# A minibinder against Flavobacterium muramidase, variant by variant

The binder covered a mostly helical surface of a muramidase from Flavobacterium. At one end, a target helix displayed aromatic and aliphatic side chains among polar ones. At the other, an arginine and a lysine formed a basic patch beside loops with backbone groups available for hydrogen bonding. The 94-residue minibinder laid two helices across this surface.

Target sequence: MKRFKIYFFIVTLLLISNANYATSVIPNNHFYIEQYKILAEKLSKEYKIPACIILGIAIVESASGTSKIARKLNNHFGFVGKNNVSWSRYKQYESIEDSYRDFCKKISQKAFYSKIKDSANYLEWIDKISKTGYSTAPKAWRKKITTTIVKHKLI

Starting binder sequence: SLPDKLTPEEKLELMSAFLAFQQKQIQEAQRAMGELAEAMRRIGAKLGGPGEQRRLDRAIERLDDEADRQDMELEQREFQAFLEAARVLAEMKS

This is the structural model for those sequences.
């Protein structure tokens, strides 16, 4: 059927064009890690939280810095709080570094922190953090963080 | 990543300066988009009712999302160019 082949050809061209467009907006975890590795390592030393936990959670919660919350509010960790916008309840930060520090500070204030600080056991860190109410689906959240750390060799 | 020939102090200085540059560019783009959106909403308020205003609001949201996507692409290219410039700087230590 000749018209079917023409239709298929047109649809295929649209899919190729859309795939190229979608690829250009897909989060690039490699570039995000390059940008924020030094900051995460600095804060890891300061707060005794593994750098892979800081980076892994930042990647997931910000979609590697591409989410609207990350770009408009400098919020890479998804905390709610004060802002100057009408469309969000997420906390607005003056800098992305401030959101990283706020995460480390909040984790350091949790009851479990004194017992696991400076530990390299990132699975225990993920488990403890997941129980603070970070997600309404803690099991899926733990799996997503773990997969991200392993896939990108953040250890 | 930043070249190993750079000292930790040099890496921190360069990365801090680059991230501050990018953050300022994002803030300027957000301000400009906000001014454009406000102008469009002021004109729309003179021309249409609530249903048309909601259509306009959705169109402005799509415009803002496209502008943000373009900024992300630019930032990725800027970071690669920054890394290349840092490699040239590190080679000067030879």
């Amino acid at each position: 059927m000749k018209r079917f082949k023409i239709y298929f050809f047109i649809v295929t061209l649209l899919l190729i064009s859309n795939a190229n467009y979608a690829t250009s907006v897909i989060p690039n975890n490699h570039f995000y890690i390059e940008q924020y590795k030094i900051l995460a390592e600095k804060l890891s030393k300061e707060y005794k939280i593994p750098a892979c936990i800081i980076l892994g959670i930042a990647i997931v919660e910000s979609a590697s810095g591409t989410s609207k919350i990350a770009r408009k509010l400098n919020n890479h960790f998804g905390f709610v709080g004060k802002n100057n916008v009408s469309w969000s309840r997420y906390k607005q930060y003056e800098s992305i570094e401030d959101s990283y520090r706020d995460f480390c500070k909040k984790i350091s204030q949790k009851a479990f922190y004194s017992k696991i600080k400076d530990s390299a056991n990132y699975l225990e860190w993920i488990d403890k953090i997941s129980k603070t109410g970070y997600s309404t689906a803690p099991k899926a959240w733990r799996k997503k963080i773990t997969t991200t750390i392993v896939k990108h060799k953040l250890i | 990543s930043l070249p190993d020939k750079l000292t930790p102090e040099e890496k921190l200085e360069l990365m801090s300066a680059f991230l501050a540059f990018q953050q300022k560019q994002i803030q300027e783009a957000q301000r400009a988009m906000g001014e454009l959106a406000e102008a469009m909403r002021r004109i729309g308020a003179k021309l249409g009712g609530p249903g048309e205003q909601r259509r306009l609001d959705r169109a402005i949201e799509r415009l803002d999302d496209e502008a943000d996507r373009q900024d992300m692409e630019l930032e990725q290219r800027e970071f690669q160019a920054f890394l290349e410039a840092a490699r040239v700087l590190a080679e000067m230590k030879s």

All structures and outcomes here were computed rather than measured, so they are plausible but unverified predictions.

At the start, binder helix 1 placed L19 against target Y36, while its Q22, Q23 and Q30 hydrogen-bonded to the target. On binder helix 2, D64 paired with target K72, and D68 and E75 paired with target R71. Farther along, binder Q76, F79 and Q80 gathered around target F31. Each variant was made from, and compared with, the best design so far, called the working design. Mutations always refer to the binder, and target residues are marked as such.

## Helix 2 along the basic patch

Versus the working design, K11D/E75L was predicted to bind worse. Binder K11, on helix 1, had only grazed target I38, whereas E75 on helix 2 had formed a salt bridge with target R71. The variant could not be placed reliably on the target. Leucine cannot keep that charge pair, which may have mattered, but the charge reversal at position 11 could also have contributed.

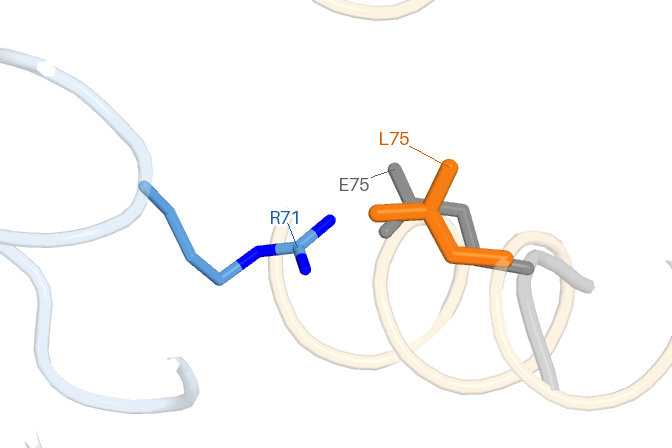
E75L laid onto the earlier pose beside target R71, with the old side chain gray, the new one orange and target residues blue. These views use one predicted model apiece and draw its polar contacts as dashes; the text follows the consensus of the predictions, so the two can differ.

Modelling of R69V/E75W indicated impaired binding. Binder R69 had hydrogen-bonded to target S24 and rested against target V25, and E75 had paired with target R71. No dependable pose emerged. Valine is short and nonpolar, and tryptophan offers arginine a ring but no negative charge, so either mutation could have been responsible.

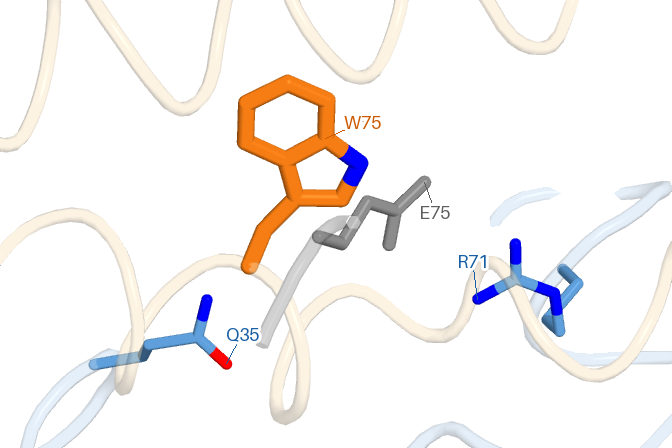
E75W laid onto the earlier pose, with target Q35 and R71.

## Side chains along both binder helices

Grafting F18V onto the working design loosened its predicted grip. Binder F18, on helix 1, had made only marginal contact with target Q35, and the valine variant had no convincing placement. So faint a contact did not explain the result. Valine branches close to the backbone and suits helices poorly, so an effect on the binder's own structure was possible.

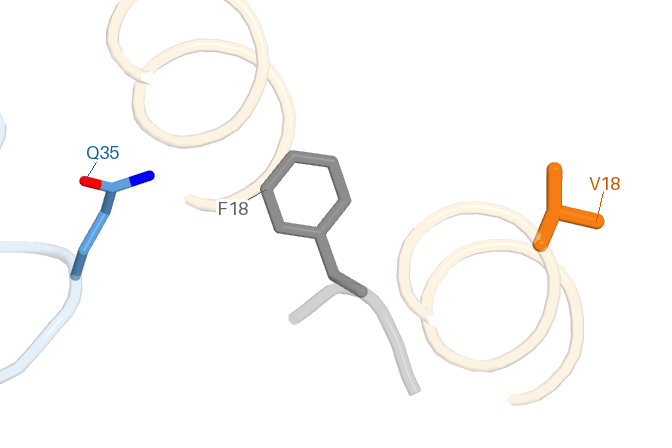
F18V laid onto the earlier pose, with target Q35.

When it came to L19M/F79H, computed binding got worse. Binder L19 had lain against target Y36, and F79 had spanned target F31, E34 and Q35. The new complex was too uncertain to read. Methionine is more flexible than leucine, and histidine is smaller and more polar than phenylalanine, so packing against the target helix may have suffered at either position.

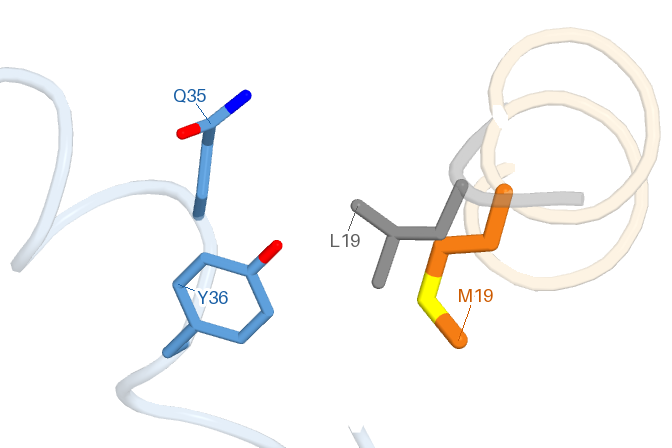
L19M laid onto the earlier pose, with target Q35 and Y36.

Following R69N/D71P, the target was expected to be bound less well. Binder R69 had reached target S24 and V25, while binder D71 had just brushed target R71. The variant gave no trustworthy pose. Proline lacks the backbone hydrogen needed within a helix and may have distorted helix 2, although the shorter reach of asparagine could not be excluded as a cause.

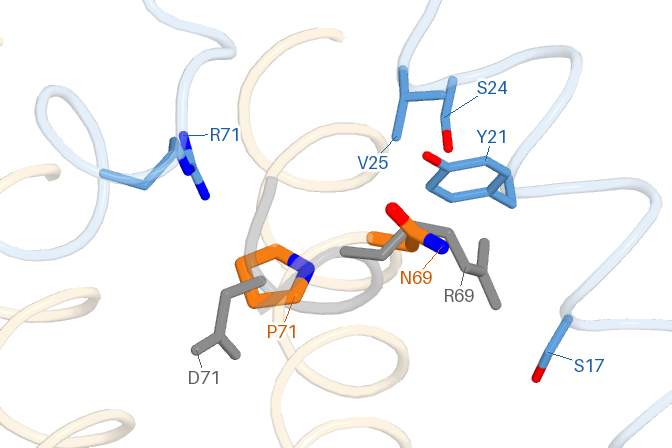
R69N/D71P, with target S17, Y21, S24, V25 and R71.

Compared with the working design, I26V bound worse in the model. Binder I26, on helix 1, had been at the edge of contact with target R71, and its replacement left the binding mode unresolved. Valine is only one carbon smaller, and the contacts offered no clear explanation.

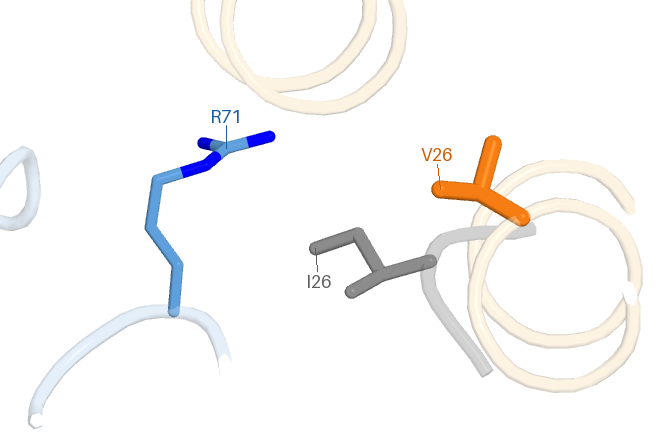
I26V laid onto the earlier pose, with target R71.

The prediction for F79Q was impaired binding. The ring of binder F79 had covered target F31, E34 and Q35, and with glutamine no reliable complex formed. This mutation came alone, so it pointed directly at position 79. A flexible amide was probably a poor substitute for a broad nonpolar face.

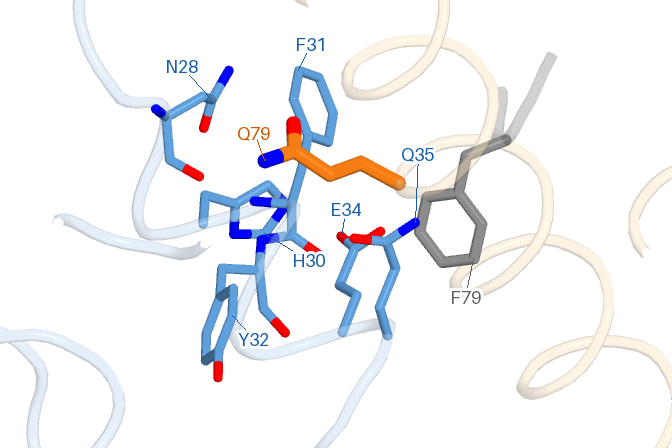
F79Q laid onto the earlier pose, with nearby target residues including F31, E34 and Q35.

## Target R71 and the neighbouring loops

Adding Q27N/D68W to the working design greatly improved its predicted grip. Binder Q27, on helix 1, had scarcely reached target E94, but N27 hydrogen-bonded to target N74 and to the backbone of target E94. On helix 2, D68 had packed against target R71 and formed a salt bridge with it, whereas W68 lay against target T66 and R71.

The pose also shifted. Binder M15 met target I38, binder Q23 bonded to the backbone of target I96, and binder Q30 bonded to target K72. Target R71 lost its packing with binder M72 and its salt bridge with binder E75, so that bridge was not indispensable here. The shorter amide at position 27 plausibly suited the loops, but neither mutation was tested alone. Both were carried forward.

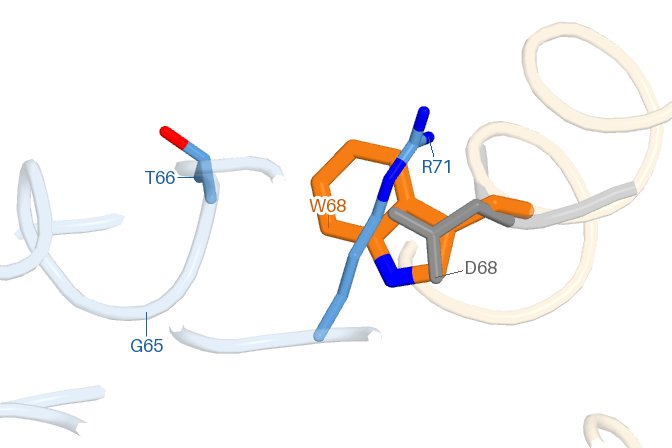
D68W with target G65, T66 and R71, the old binder laid onto the new pose.

As for W68N, predicted binding got better. The tryptophan had rested on target T66 and R71, while N68 only skimmed target R71. However, binder M72 and E75 regained their packing and salt bridge with that arginine, and binder L19 gained contact with target Q35. Removing the bulky ring may have let neighbouring side chains engage the arginine more fully. The working design now carried N27 and N68.

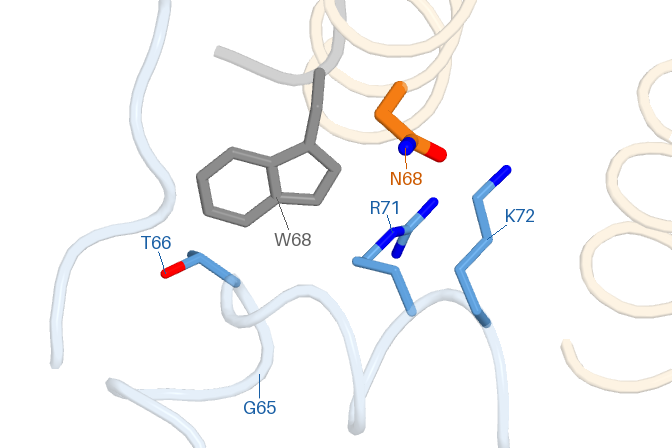
W68N, with target G65, T66, R71 and K72.

## The two ends of the helix 1 contact

After L12A, the target was predicted to be bound about as well as before. Binder L12 had leaned on target I38 and K42. Alanine kept only a trace of contact with target I38, and binder L19 drew away from target Q35. The packing at this edge of the interface apparently contributed little. With no clear gain, the working design kept L12.

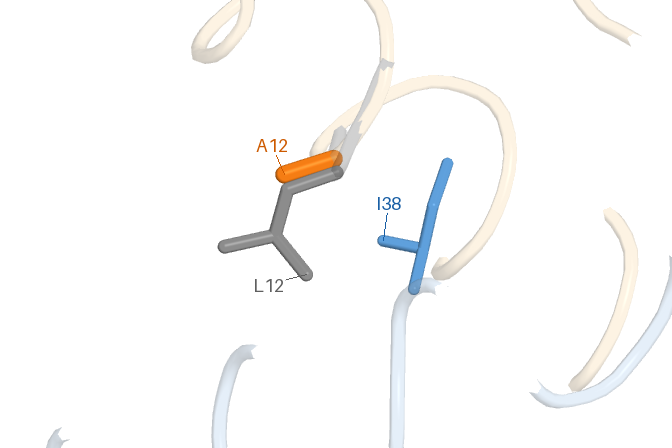
L12A with target I38, the old binder laid onto the new pose.

Versus the working design, Q30V was predicted to bind far worse. Binder Q30 had both hydrogen-bonded to and packed against target K72, and the variant had no credible pose. A valine side chain cannot accept a hydrogen bond from lysine, which suggested that this end of helix 1 needed a polar group facing the basic patch.

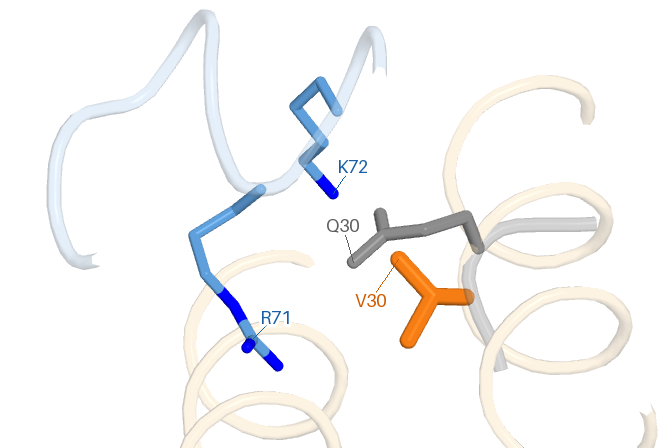
Q30V laid onto the earlier pose, with target R71 and K72.

## The target helix around F31 and Y36

Model output for F79V showed severely impaired binding. Binder V79 still touched target F31 and Q35 but no longer covered target E34. Losses appeared far away as well: binder L12 left target I38, and binder N27 lost its hydrogen bonds to target N74 and the backbone of target E94. The large ring may therefore have helped seat the whole binder.

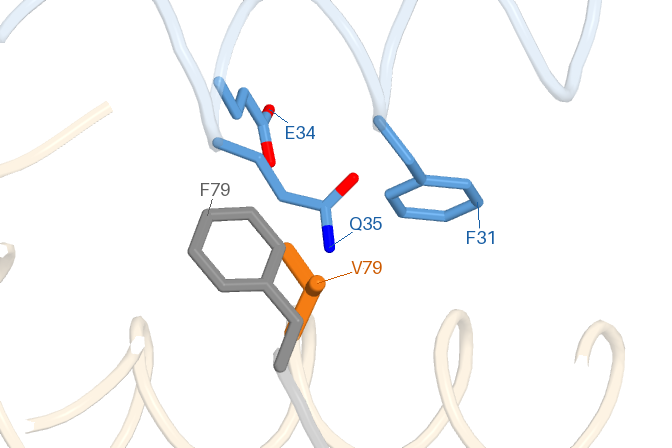
F79V, with target F31, E34 and Q35.

Grafting L19V onto the working design sharply loosened its modelled grip. Binder L19 had nestled against target Q35 and Y36, and valine hardly reached either. Both side chains are hydrophobic, so the likely difference was the extra length with which leucine crossed the gap to the tyrosine, perhaps aided by its greater preference for helices.

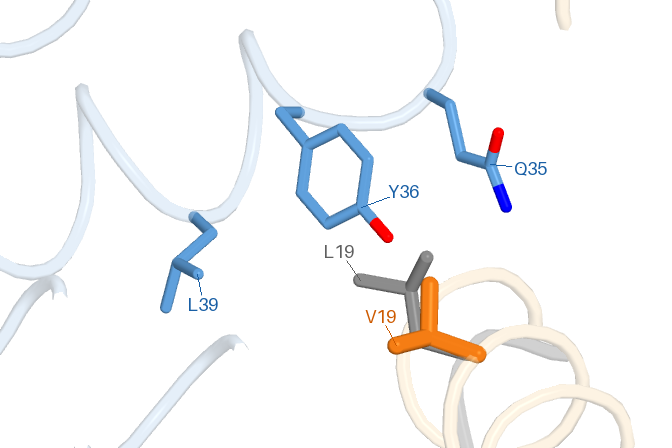
L19V, with target Q35, Y36 and L39.

With M15R/Q80L, computed binding got much worse. Binder M15 had packed against target Q35 and I38. R15 kept the latter contact and hydrogen-bonded to the backbone of target E34 and Q35, while binder L80 met target F31 as Q80 had. Elsewhere, binder L12 lost its packing with target I38, and binder L19 with target Q35. The new hydrogen bonds may not have repaid the cost of a charge amid nonpolar packing, though the share due to Q80L remained unknown.

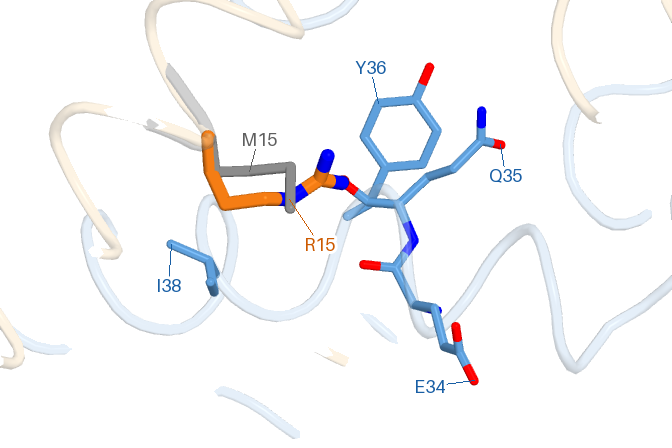
M15R with target E34, Q35, Y36 and I38, the old binder laid onto the new pose.

Following L19E/L83R, the target was expected to be held far more weakly. Binder L19 had sat against target Q35 and Y36, while L83 on helix 2 had only approached target E34. The variant could not be positioned with confidence. Burying glutamate against the tyrosine would probably be costly, consistent with the sensitivity of position 19, but both mutations exchanged a leucine for a charge and their effects were not separated.

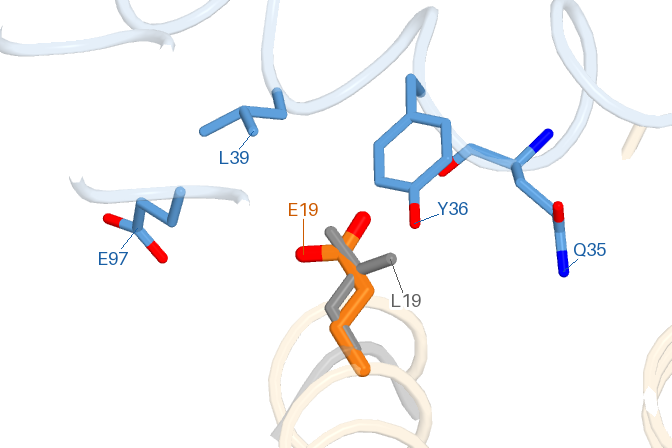
L19E, with target Q35, Y36, L39 and E97.

## The basic patch and the aromatic end of the site

Relative to the working design, Q30N was predicted to bind better. Binder N30 kept the hydrogen bond and packing that glutamine had made with target K72, and added a hydrogen bond to the backbone of target R71. Binder L19 gave up its contact with target Q35. Unlike valine, asparagine preserved the amide, and its shorter side chain seemed to position that group more favorably. N30 joined N27 and N68 in the working design.

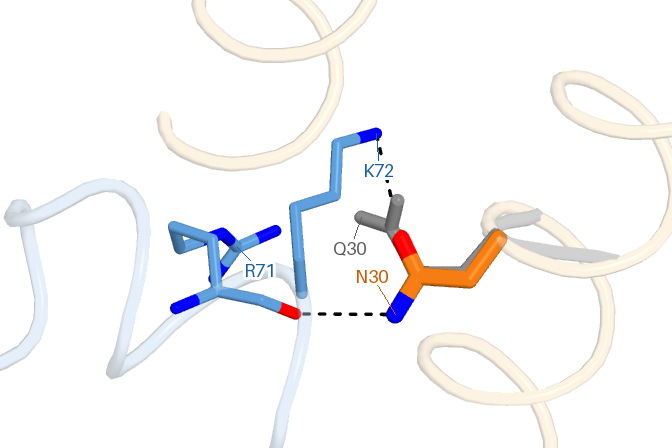
Q30N, with target R71 and K72.

The model's result for F79I was greatly impaired binding. In this working design, binder F79 had lain across target E34 and Q35, and isoleucine yielded no reliable arrangement. Together with the valine result, this suggested that hydrophobicity alone was insufficient and that the size or flatness of the ring mattered.

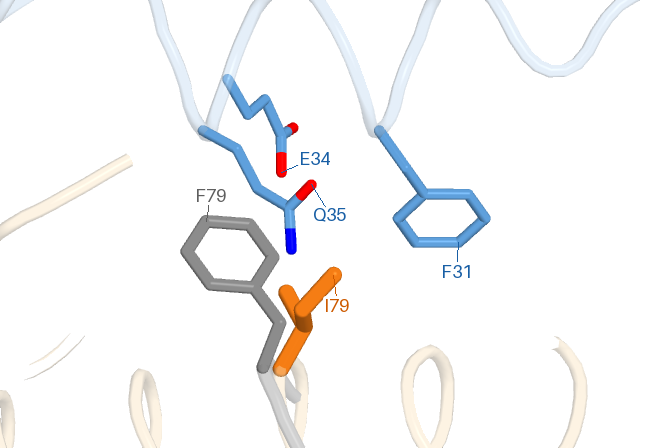
F79I laid onto the earlier pose, with target F31, E34 and Q35.

Introducing N68Q greatly loosened the working design's predicted grip. With N30 in place, binder N68 had hydrogen-bonded to and packed against target R71, but the glutamine variant had no well-defined pose. An extra methylene may have carried the amide out of hydrogen-bonding position. Bulk alone was a doubtful explanation, since an earlier design had accommodated tryptophan here.

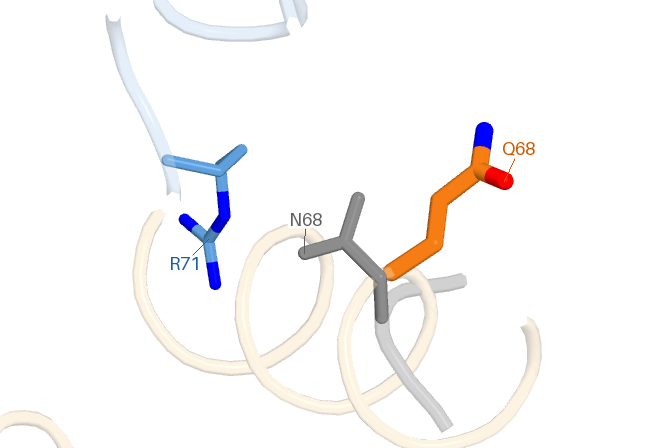
N68Q laid onto the earlier pose, with target R71.

## The whole interface

The best design overall carried Q27N/Q30N/D68N. It was predicted to bind far better than the start, with a confidently modelled interface.

Final binder sequence: SLPDKLTPEEKLELMSAFLAFQQKQINEANRAMGELAEAMRRIGAKLGGPGEQRRLDRAIERLDDEANRQDMELEQREFQAFLEAARVLAEMKS

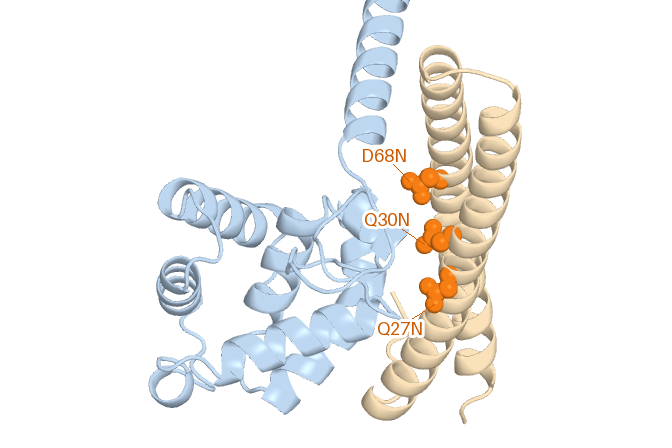
The whole final complex, with the target pale blue, the binder pale orange and the side chains that differ from the start as orange spheres.

Against the target helix bearing F31 and Y36, the predictions favored nonpolar side chains of a particular shape: leucine at binder position 19 to reach target Y36, and phenylalanine at binder position 79 across target E34 and Q35. Binder M15 added packing against target I38, while position 12 tolerated alanine.

At the basic patch and loops, the predictions favored short, neutral amides. Binder N30 engaged target K72 and the backbone of target R71, and binder N68 also engaged that arginine. Binder N27 linked target N74 and the backbone of target E94, although its contribution was never isolated. Binder D64 and E75 supplied opposing charges for target K72 and R71.

The predictions argued against valine at binder positions 18, 19, 26 and 30, against replacing the ring at 79 with a smaller aliphatic or polar side chain, and against lengthening the amide at 68. Paired mutations also cast doubt, less directly, on charges at 15 and 19, nonpolar residues at 75 and proline within helix 2.